# Recognising a polar loop on a CENP-V/GFA domain

An exposed loop rich in polar groups poses a chemical problem for an antibody: every carbonyl, amide or carboxylate that is buried loses water and needs a replacement partner. Here such a loop belongs to a CENP-V/GFA domain-containing protein from Eurotiomycetes, and the binder is an antibody Fv. All structures and binding outcomes described are computed, and none has been measured.

Target: MDTVKGSCLCSAITFSVQGAPENVMQCFCTHCAKNAGAPYQYVAKFKTEQVQVSDPQDARKTYVLNDTMSGSDKHKVFCGVCGCTLWTIPMRHGGTHYVVRTALIDNG

Starting design: VH: EVQLQQSGPELVKPGASVKMSCKASGYTFTDHNIHWNKQSHGKSLEWIGYIDPGQGDTGYNHKFKGKATLTVDKSSSTAYMDVRTLTSEDSAVYYCGRSDIGGRSYWGQGTTLTVSS VL: DVLMTQTPLSLPVSLGDQASISCRSSQTIPQSKANHGFEWYLQKPGQSPKLLIYKLSNRASGVPDRFSGSGSGTDFTLKISRVEAEDLGVYYCFQLFQVPLTFGGGTKLEIK

Backbone model:
Amino acid sequence: MDTVKGSCLCSAITFSVQGAPENVMQCFCTHCAKNAGAPYQYVAKFKTEQVQVSDPQDARKTYVLNDTMSGSDKHKVFCGVCGCTLWTIPMRHGGTHYVVRTALIDNG
Amino acid sequence: EVQLQQSGPELVKPGASVKMSCKASGYTFTDHNIHWNKQSHGKSLEWIGYIDPGQGDTGYNHKFKGKATLTVDKSSSTAYMDVRTLTSEDSAVYYCGRSDIGGRSYWGQGTTLTVSS
Amino acid sequence: DVLMTQTPLSLPVSLGDQASISCRSSQTIPQSKANHGFEWYLQKPGQSPKLLIYKLSNRASGVPDRFSGSGSGTDFTLKISRVEAEDLGVYYCFQLFQVPLTFGGGTKLEIK
């Protein structure tokens, strides 16, 4: 199994990912642009079971986005220590995927 | 008021297992990690691990992997620690704790475990 | 693992003295990690540990301003400007930026 690792900026939250993403894309939506401070962001879509999270400081925070193009809520997960956005969780299917910002993946 | 109420003292024989509890009240149980720490008599504290009751994540100190198992029961807002294959070296006070990045820290009163033949 | 070595093991003082407790890490800690992942606790006899300092230098709620924490690299210090009777007990440093999380060995603050 191929495993890659990533973290937020301060490393209070780390994660590992097993296997390939279902999808990799450029996202130009307003939420991604504002979160990145840039016109778009590269994101990779993983099933939740592909991602193992380590957060002993309990640093994860969630901001609910309910003004989405799909009409379903989207949960923005970010670090409460450094503010770094880690992923969003689309709730269309009950939160089965993490849409991870690829810049957080080591060597990615 | 946030409270962590731990189960009472245990006196057990070597080779047995023990399961101790930590009942949380005064907050939403699934919103915060529970940590477990060990303090042998006259010694410093050792971190055992944590469990996230909401997401199910755990992290263990490698010294306690296979020795301690952390679980939760969401319906009763209770965290559990199971310690197996007990020896006299497992005799200690065990604390559960909840903290967050804002400097709020809550500890249970401790559970005293005595392993004696 | 990051080992935290506290000195002294015992610190006898008179009331009103300044006290300084040292905690040395086995590895250099980047300041960005120390700034959020370093704490001090006080454990009084028969009690659970209580948080004094979080994020290296922030006092927890209700902690008097005579307590201050600082440090960088491998060297971290808790200072008490004027020791009072309620300050007596065992002090622990604690790092929580890297698994396994580790405590120092403790420093007992006691009356001469």
């Amino acid at each position: 199994m191929d495993t890659v690792k990533g973290s937020c900026l301060c490393s209070a939250i780390t994660f590992s990912v097993q296997g390939a993403p279902e999808n990799v894309m450029q996202c130009f939506c307003t939420h991604c642009a504002k979160n990145a401070g840039a016109p778009y962001q590269y994101v990779a879509k993983f099933k939740t079971e592909q991602v193992q999270v380590s957060d002993p400081q309990d640093a994860r925070k969630t901001y609910v986005l309910n003004d989405t193009m799909s009409g379903s809520d989207k949960h923005k997960v970010f670090c409460g220590v450094c503010g770094c956005t880690l992923w969003t969780i689309p709730m269309r299917h009950g939160g089965t995927h993490y849409v991870v910002r690829t810049a957080l993946i080591d060597n990615g | 008021e946030v409270q962590l109420q731990q189960s009472g003292p245990e006196l057990v024989k070597p080779g047995a297992s023990v399961k101790m509890s930590c009942k949380a009240s005064g907050y939403t149980f699934t919103d915060h990690n529970i940590h477990w720490n060990k303090q042998s008599h006259g010694k410093s504290l050792e971190w055992i691990g944590y469990i996230d009751p909401g997401q199910g994540d755990t992290g263990y100190n490698h010294k306690f992997k296979g020795k301690a198992t952390l679980t939760v029961d969401k319906s009763s807002s209770t965290a559990y620690m199971d310690v197996r294959t007990l020896t006299s070296e497992d005799s200690a006070v065990y604390y559960c704790g909840r903290s967050d990045i804002g400097g709020r820290s809550y500890w249970g009163q401790g559970t005293t475990l005595t392993v004696s033949s | 693992d990051v080992l935290m070595t506290q000195t002294p093991l015992s610190l006898p003082v008179s009331l009103g003295d300044q006290a300084s407790i040292s905690c040395r890490s086995s590895q250099t800690i980047p300041q960005s990690k120390a700034n959020h992942g370093f704490e001090w606790y006080l454990q009084k006899p028969g009690q659970s540990p209580k948080l004094l300092i979080y994020k290296l230098s922030n006092r927890a709620s209700g902690v008097p301003d005579r307590f201050s924490g600082s440090g960088s690299g491998t060297d971290f210090t808790l200072k008490i400007s004027r020791v009072e009777a309620e300050d007596l007990g065992v002090y622990y440093c604690f790092q929580l930026f890297q698994v396994p999380l580790t405590f120092g060995g403790g420093t007992k603050l006691e009356i001469k």

Numbering is sequential along each chain. Binder residues carry the label VH or VL, and unlabelled residues belong to the target.

The site centres on the loop from Asp55 to Ala59, flanked by strands that carry Ser54 and Arg60. Neighbouring loops contribute Cys10, Ala12, Gly80 and Val81. Each design derives from, and is compared with, the best so far, called the working design.

## The loop and its flanks

The first design combines VH p.Ile101Gly + VL p.Gly37Ala. VH Ile101, in CDR-H3, rests against Gln57, Ala59, Gly80 and Val81, while VL Gly37 only grazes Gln57. The design ranks far lower and has no reliably modelled complex. Losing a side chain that spans two target loops is a plausible cause, although the substitutions are not separated.

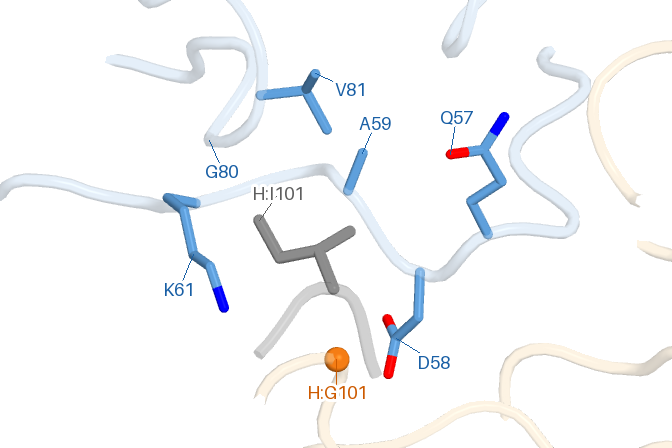
VH p.Ile101Gly near Gln57, Ala59, Gly80 and Val81, with the old side chain in gray, the new in orange and target residues in blue. In every panel, a dashed line is a polar contact in that particular model; the text counts only contacts that most of the models share.

VL p.His36Thr replaces a CDR-L1 histidine that hydrogen-bonds to Gln57 and the Cys10 backbone and lies against Cys10, Ala12 and Val81. Predicted affinity decreases sharply, and the binder cannot be placed with confidence. Threonine is probably too short to span these partners.

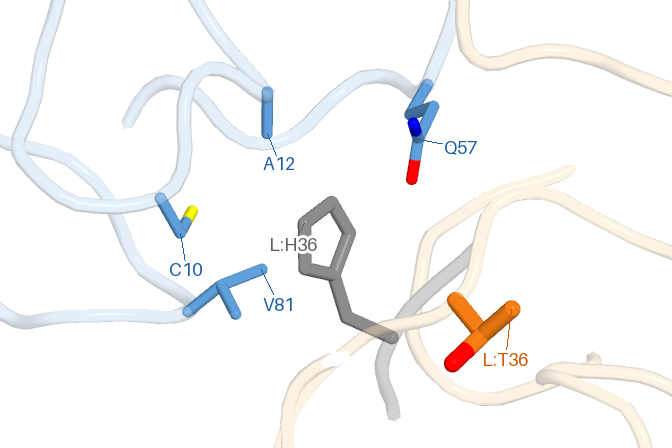
VL p.His36Thr beside Cys10, Ala12, Gln57 and Val81.

In CDR-H2, VH p.Asp57Ser changes an aspartate that forms a salt bridge with Arg60. This design is predicted to bind much worse. No dependable pose emerges, but serine presumably gives up the charge pair without offering anything in exchange.

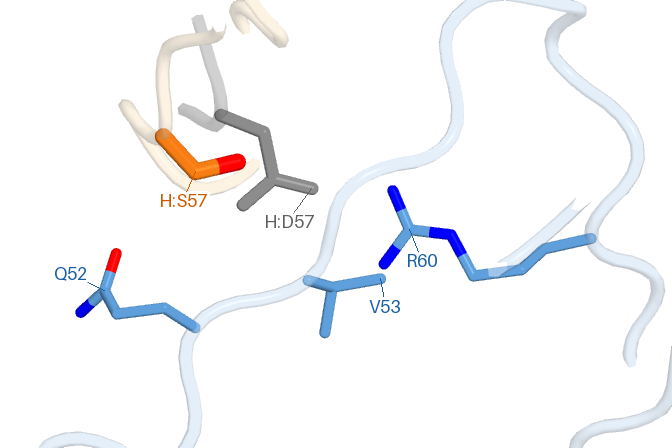
VH p.Asp57Ser with Gln52, Val53 and Arg60.

VH p.Asp31Gly + VL p.Leu101His alters an aspartate in marginal contact with Asp58 and a leucine seated on Pro56. The pair is far inferior by the score, and its geometry is uncertain. A polar imidazole may suit the proline ring poorly, or glycine may loosen CDR-H1.

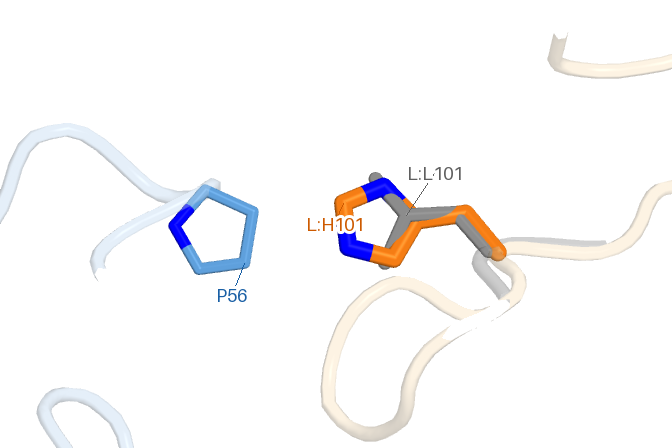
VL p.Leu101His beside Pro56, with the variant laid onto the earlier design's pose.

VL p.Leu96Phe acts on a CDR-L3 residue that touches Gln57 and hydrogen-bonds to it through its own backbone. The design ranks far lower, with no trustworthy pose. The rigid aromatic ring probably crowds the space around Gln57.

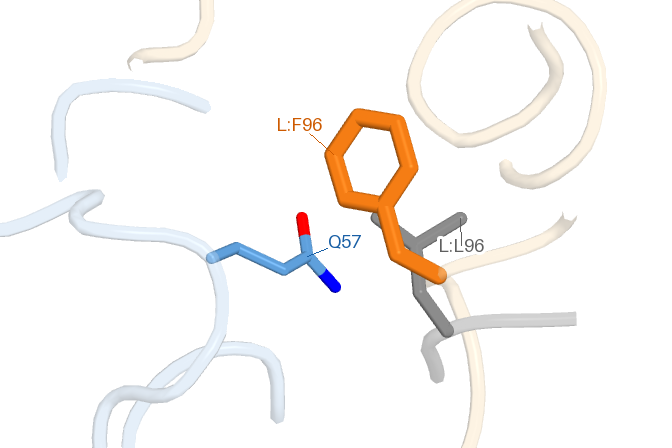
VL p.Leu96Phe next to Gln57.

In VL p.Gly37Ala + VL p.Val99Glu, both original residues are peripheral: the glycine brushes Gln57, and the valine Ser54 and Pro56. Predicted affinity increases, and both substitutions enter the working design. VL Glu99 accepts a hydrogen bond from Ser54, whereas VL Ala37 still only skims Gln57. The new bond is a likely contributor, although an effect of the alanine cannot be excluded.

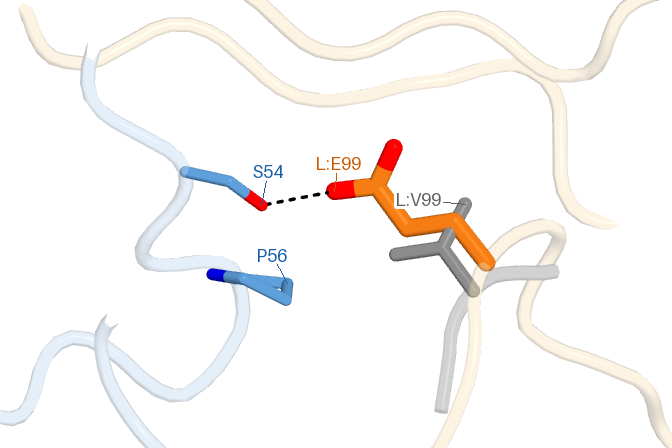
VL p.Val99Glu with Ser54 and Pro56.

## The surroundings of Gln57

VH p.Ile101Tyr + VL p.His36Val changes two residues that each touch Gln57 and Val81, the histidine also bonding to the Cys10 backbone. The result is far inferior by the score, and no confident arrangement is found. Valine cannot make side-chain hydrogen bonds and tyrosine may be too bulky, so either could be responsible.

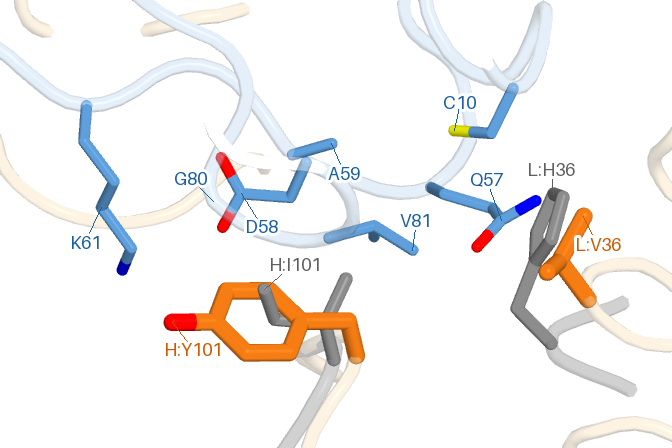
VH p.Ile101Tyr + VL p.His36Val among Cys10, Gln57, Ala59, Gly80 and Val81.

VH p.Gly103Asp + VL p.His36Arg pairs the same histidine with a glycine that has no steady target contact. This design ranks lower. VL Arg36 keeps the hydrogen bonds but leaves Val81, VH Ile101 loses Gly80, and VH Asp103 finds no partner. Arginine seems to reproduce the histidine's polar role without its fit, though the aspartate may also disturb CDR-H3.

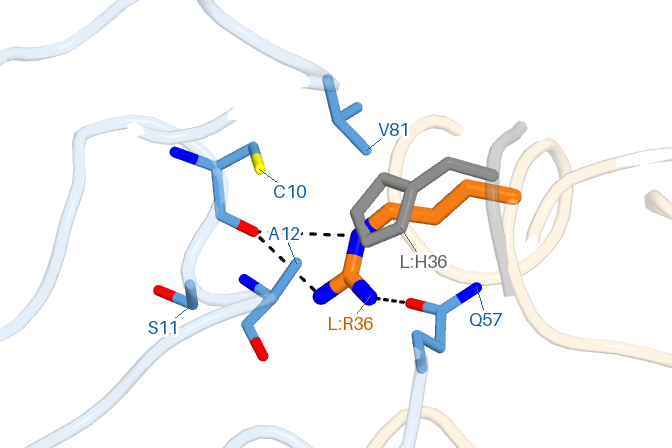
VL p.His36Arg with Cys10, Ala12, Gln57 and Val81.

VH p.Asp100Ser + VL p.Leu96Ile replaces an aspartate that just reaches Gln57 and the leucine lying against it. Predicted affinity decreases. VL Ile96 still meets Gln57, but VH Ser100 does not. VH Ile101 trades Gln57 and Ala59 for Asp58, which also gains VH Ser99 as a neighbour but loses its hydrogen bond from VH His32. The substitutions appear to shift how CDR-H3 sits on the loop.

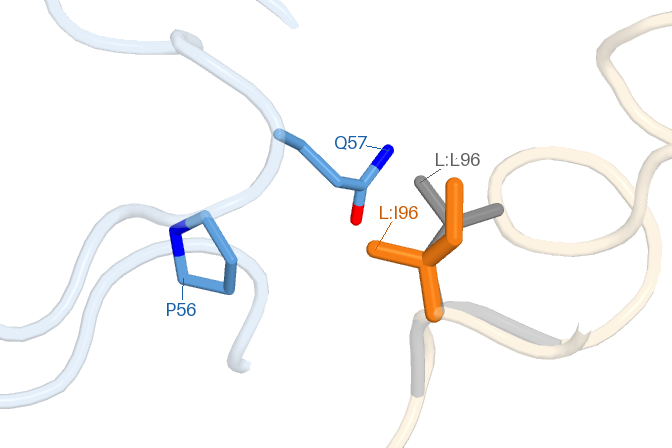
VL p.Leu96Ile beside Pro56 and Gln57.

## CDR-H2 and the adjoining strands

VH p.Gln55Arg + VH p.Asp57Tyr exchanges the glutamine that leans on Arg60 and the aspartate that pairs with its charge. The design is predicted to bind better and becomes the working design. VH Tyr57 lies along Gln52 and Val53 and hydrogen-bonds to Tyr98 and the Val51 backbone, while VH Arg55 bonds to the Gly95 backbone. VH Asn33 gains a bond to Arg60, and VL His36 releases Cys10. Unlike the earlier serine, these larger residues seem to repay the lost salt bridge by reaching new surface.

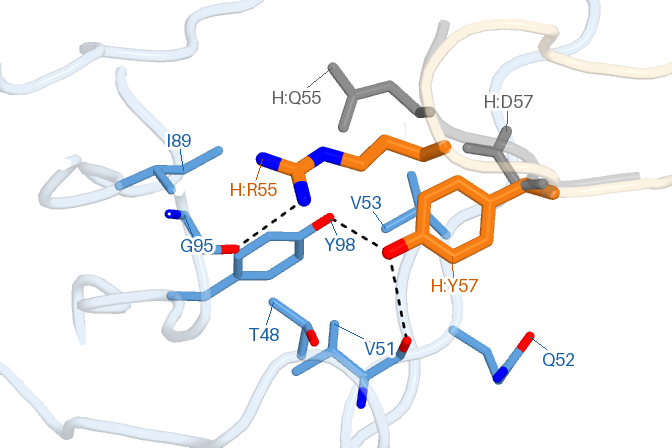
VH p.Gln55Arg + VH p.Asp57Tyr with Val51, Gln52, Val53, Gly95 and Tyr98.

VH p.Arg55Ala + VL p.His36Thr alters the arginine bonded to Gly95 and the histidine, which now engages Gln57 and Val81. Predicted affinity decreases steeply. VH Ala55 has no stable contact, and VL Thr36 keeps only Val81. The bonds from VH Asn33 to Arg60 and VH Tyr57 to Val51 also vanish. Since the threonine was costly on its own, this says little about the arginine's worth.

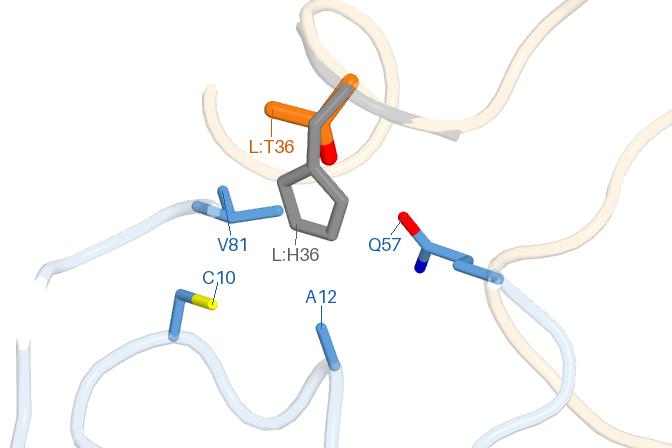
VL p.His36Thr near Cys10, Ala12, Gln57 and Val81.

VH p.Tyr50Gln replaces a tyrosine that covers Asp55 and Pro56 and hydrogen-bonds to the Asp55 backbone. The design ranks far lower and lacks a reliable pose. Glutamine can donate a hydrogen bond, but probably cannot replace a flat ring against proline.

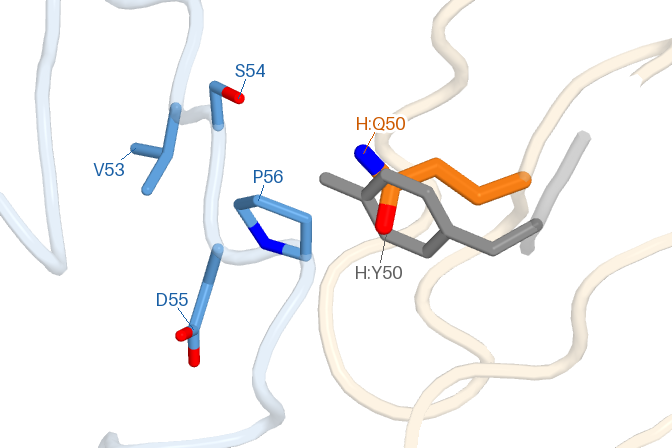
VH p.Tyr50Gln beside Val53, Ser54, Asp55 and Pro56.

## The loop backbone and Pro56

VH p.Ser99Arg concerns a CDR-H3 serine in faint contact with Gln57 and Asp58. It is superior by the score and is carried forward. VH Arg99 hydrogen-bonds to the Gln57 backbone, and the backbone of VL Leu96 takes over a bond to Gln57 from that of VL His36. The longer side chain probably helps by reaching a carbonyl that serine cannot.

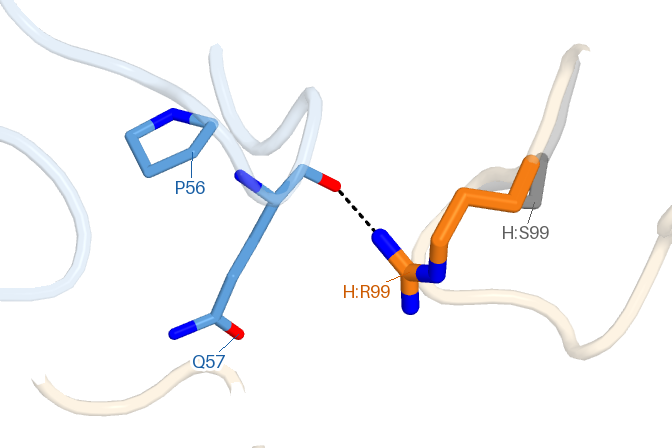
VH p.Ser99Arg with Pro56 and Gln57.

VH p.Asn33Gln + VH p.His35Lys changes CDR-H1, where the asparagine bonds to Asp58 and the Asp55 backbone, and the histidine touches Pro56 and bonds to its backbone. The pair is predicted to bind worse. These hydrogen bonds survive, but VH Lys35 no longer packs against Pro56, and VH Tyr57 loses Gln52. The cost may therefore lie in poorer packing.

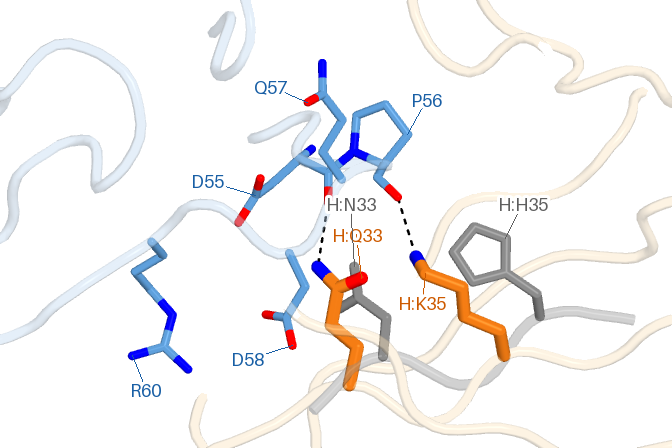
VH p.Asn33Gln + VH p.His35Lys along Asp55, Pro56, Gln57 and Asp58.

VH p.His35Trp + VH p.Arg99Ser replaces the residues bonded to the backbones of Pro56 and Gln57, respectively. It ranks about level, and the working design is retained. VH Trp35 makes no steady contact, VH Ser99 only grazes Asp58, and VH Ile101 loses Gln57. The contacts do not explain why these losses are tolerated.

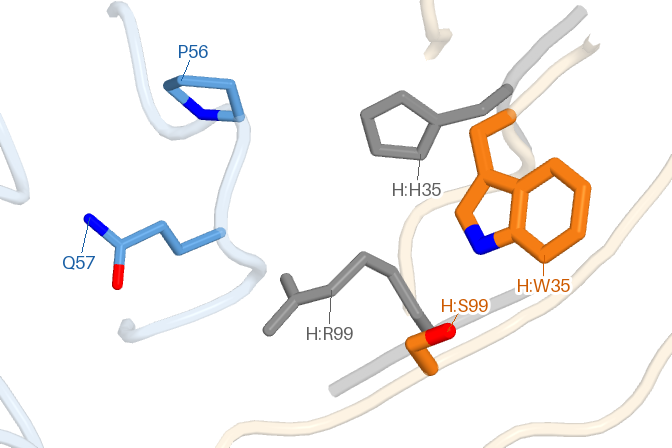
VH p.His35Trp + VH p.Arg99Ser near Pro56 and Gln57.

VH p.Tyr50Arg + VH p.Ile101Arg substitutes the tyrosine over Asp55 and Pro56 and the isoleucine that bridges the central loop to Gly80 and Val81. Predicted affinity decreases greatly. VH Arg50 moves to Ser54, while VH Arg101 bonds to Gln57 and stays on the central loop but abandons Gly80 and Val81. New hydrogen bonds, including one from VH Asn33 to Asp58, apparently do not offset the lost nonpolar contact.

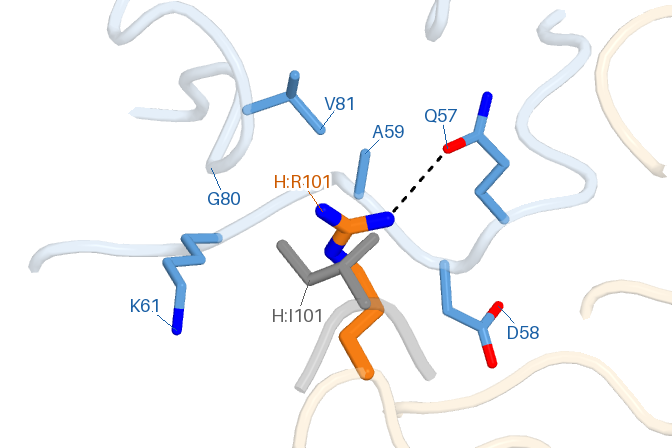
VH p.Ile101Arg with Gln57, Asp58, Ala59, Gly80 and Val81.

VH p.Tyr50His + VL p.Leu101Gln changes two residues that rest on Pro56. This design is far inferior by the score. VL Gln101 still touches the proline, but VH His50 scarcely reaches Ser54 and Asp55, and Gln57 loses its bonds with VH Arg99 and VL Leu96. A looser, more polar enclosure of Pro56 may unsettle its neighbour as well.

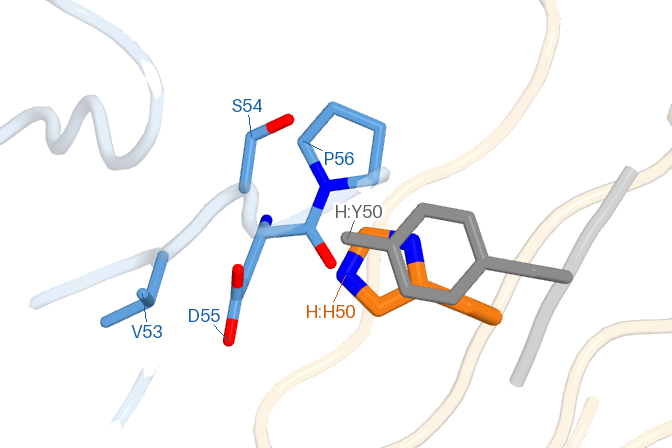
VH p.Tyr50His beside Ser54, Asp55 and Pro56.

## The interface as a whole

The best design carries VH p.Gln55Arg + VH p.Asp57Tyr + VH p.Ser99Arg + VL p.Gly37Ala + VL p.Val99Glu. It ranks far higher than the start, and its interface is predicted with confidence. In this model VH Arg55 rests on Tyr98 instead of bonding to Gly95.

Final design: VH: EVQLQQSGPELVKPGASVKMSCKASGYTFTDHNIHWNKQSHGKSLEWIGYIDPGRGYTGYNHKFKGKATLTVDKSSSTAYMDVRTLTSEDSAVYYCGRRDIGGRSYWGQGTTLTVSS VL: DVLMTQTPLSLPVSLGDQASISCRSSQTIPQSKANHAFEWYLQKPGQSPKLLIYKLSNRASGVPDRFSGSGSGTDFTLKISRVEAEDLGVYYCFQLFQEPLTFGGGTKLEIK

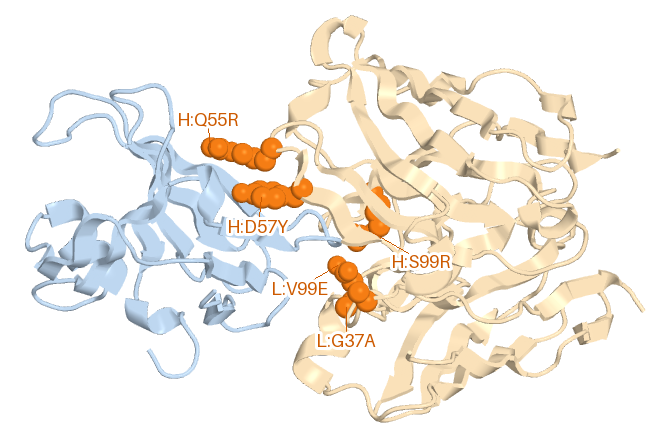
The whole final complex, with the target in pale blue, the binder in pale orange and side chains that differ from the start as orange spheres.

The predictions favor a binder that encloses Pro56 and Gln57 closely while hydrogen-bonding to the loop's backbone. Pro56 is best served by a tyrosine at VH 50 and a leucine at VL 101. Around Gln57, the preferred residues are an aliphatic isoleucine at VH 101, a leucine at VL 96 and, at VL 36, a histidine that both bonds and packs. VH His32 and VH Asn33 supply polar partners for Asp58 and the Asp55 backbone. A long donor, arginine, helps at VH 99, although serine does about as well when paired with VH Trp35.

At the edges, the predictions favor glutamate at VL 99 facing Ser54, tested only with VL Ala37, and tyrosine at VH 57 on the strands, tested only with VH Arg55. VH Asp52 maintains a salt bridge to Arg60 in the best design. The changes to avoid are short side chains at VL 36, an aromatic ring at VL 96, loss of the VH 50 tyrosine, and removal of a salt bridge without new contacts in its place. Paired substitutions also argue against glycine, tyrosine or arginine at VH 101 and polar residues at VL 101.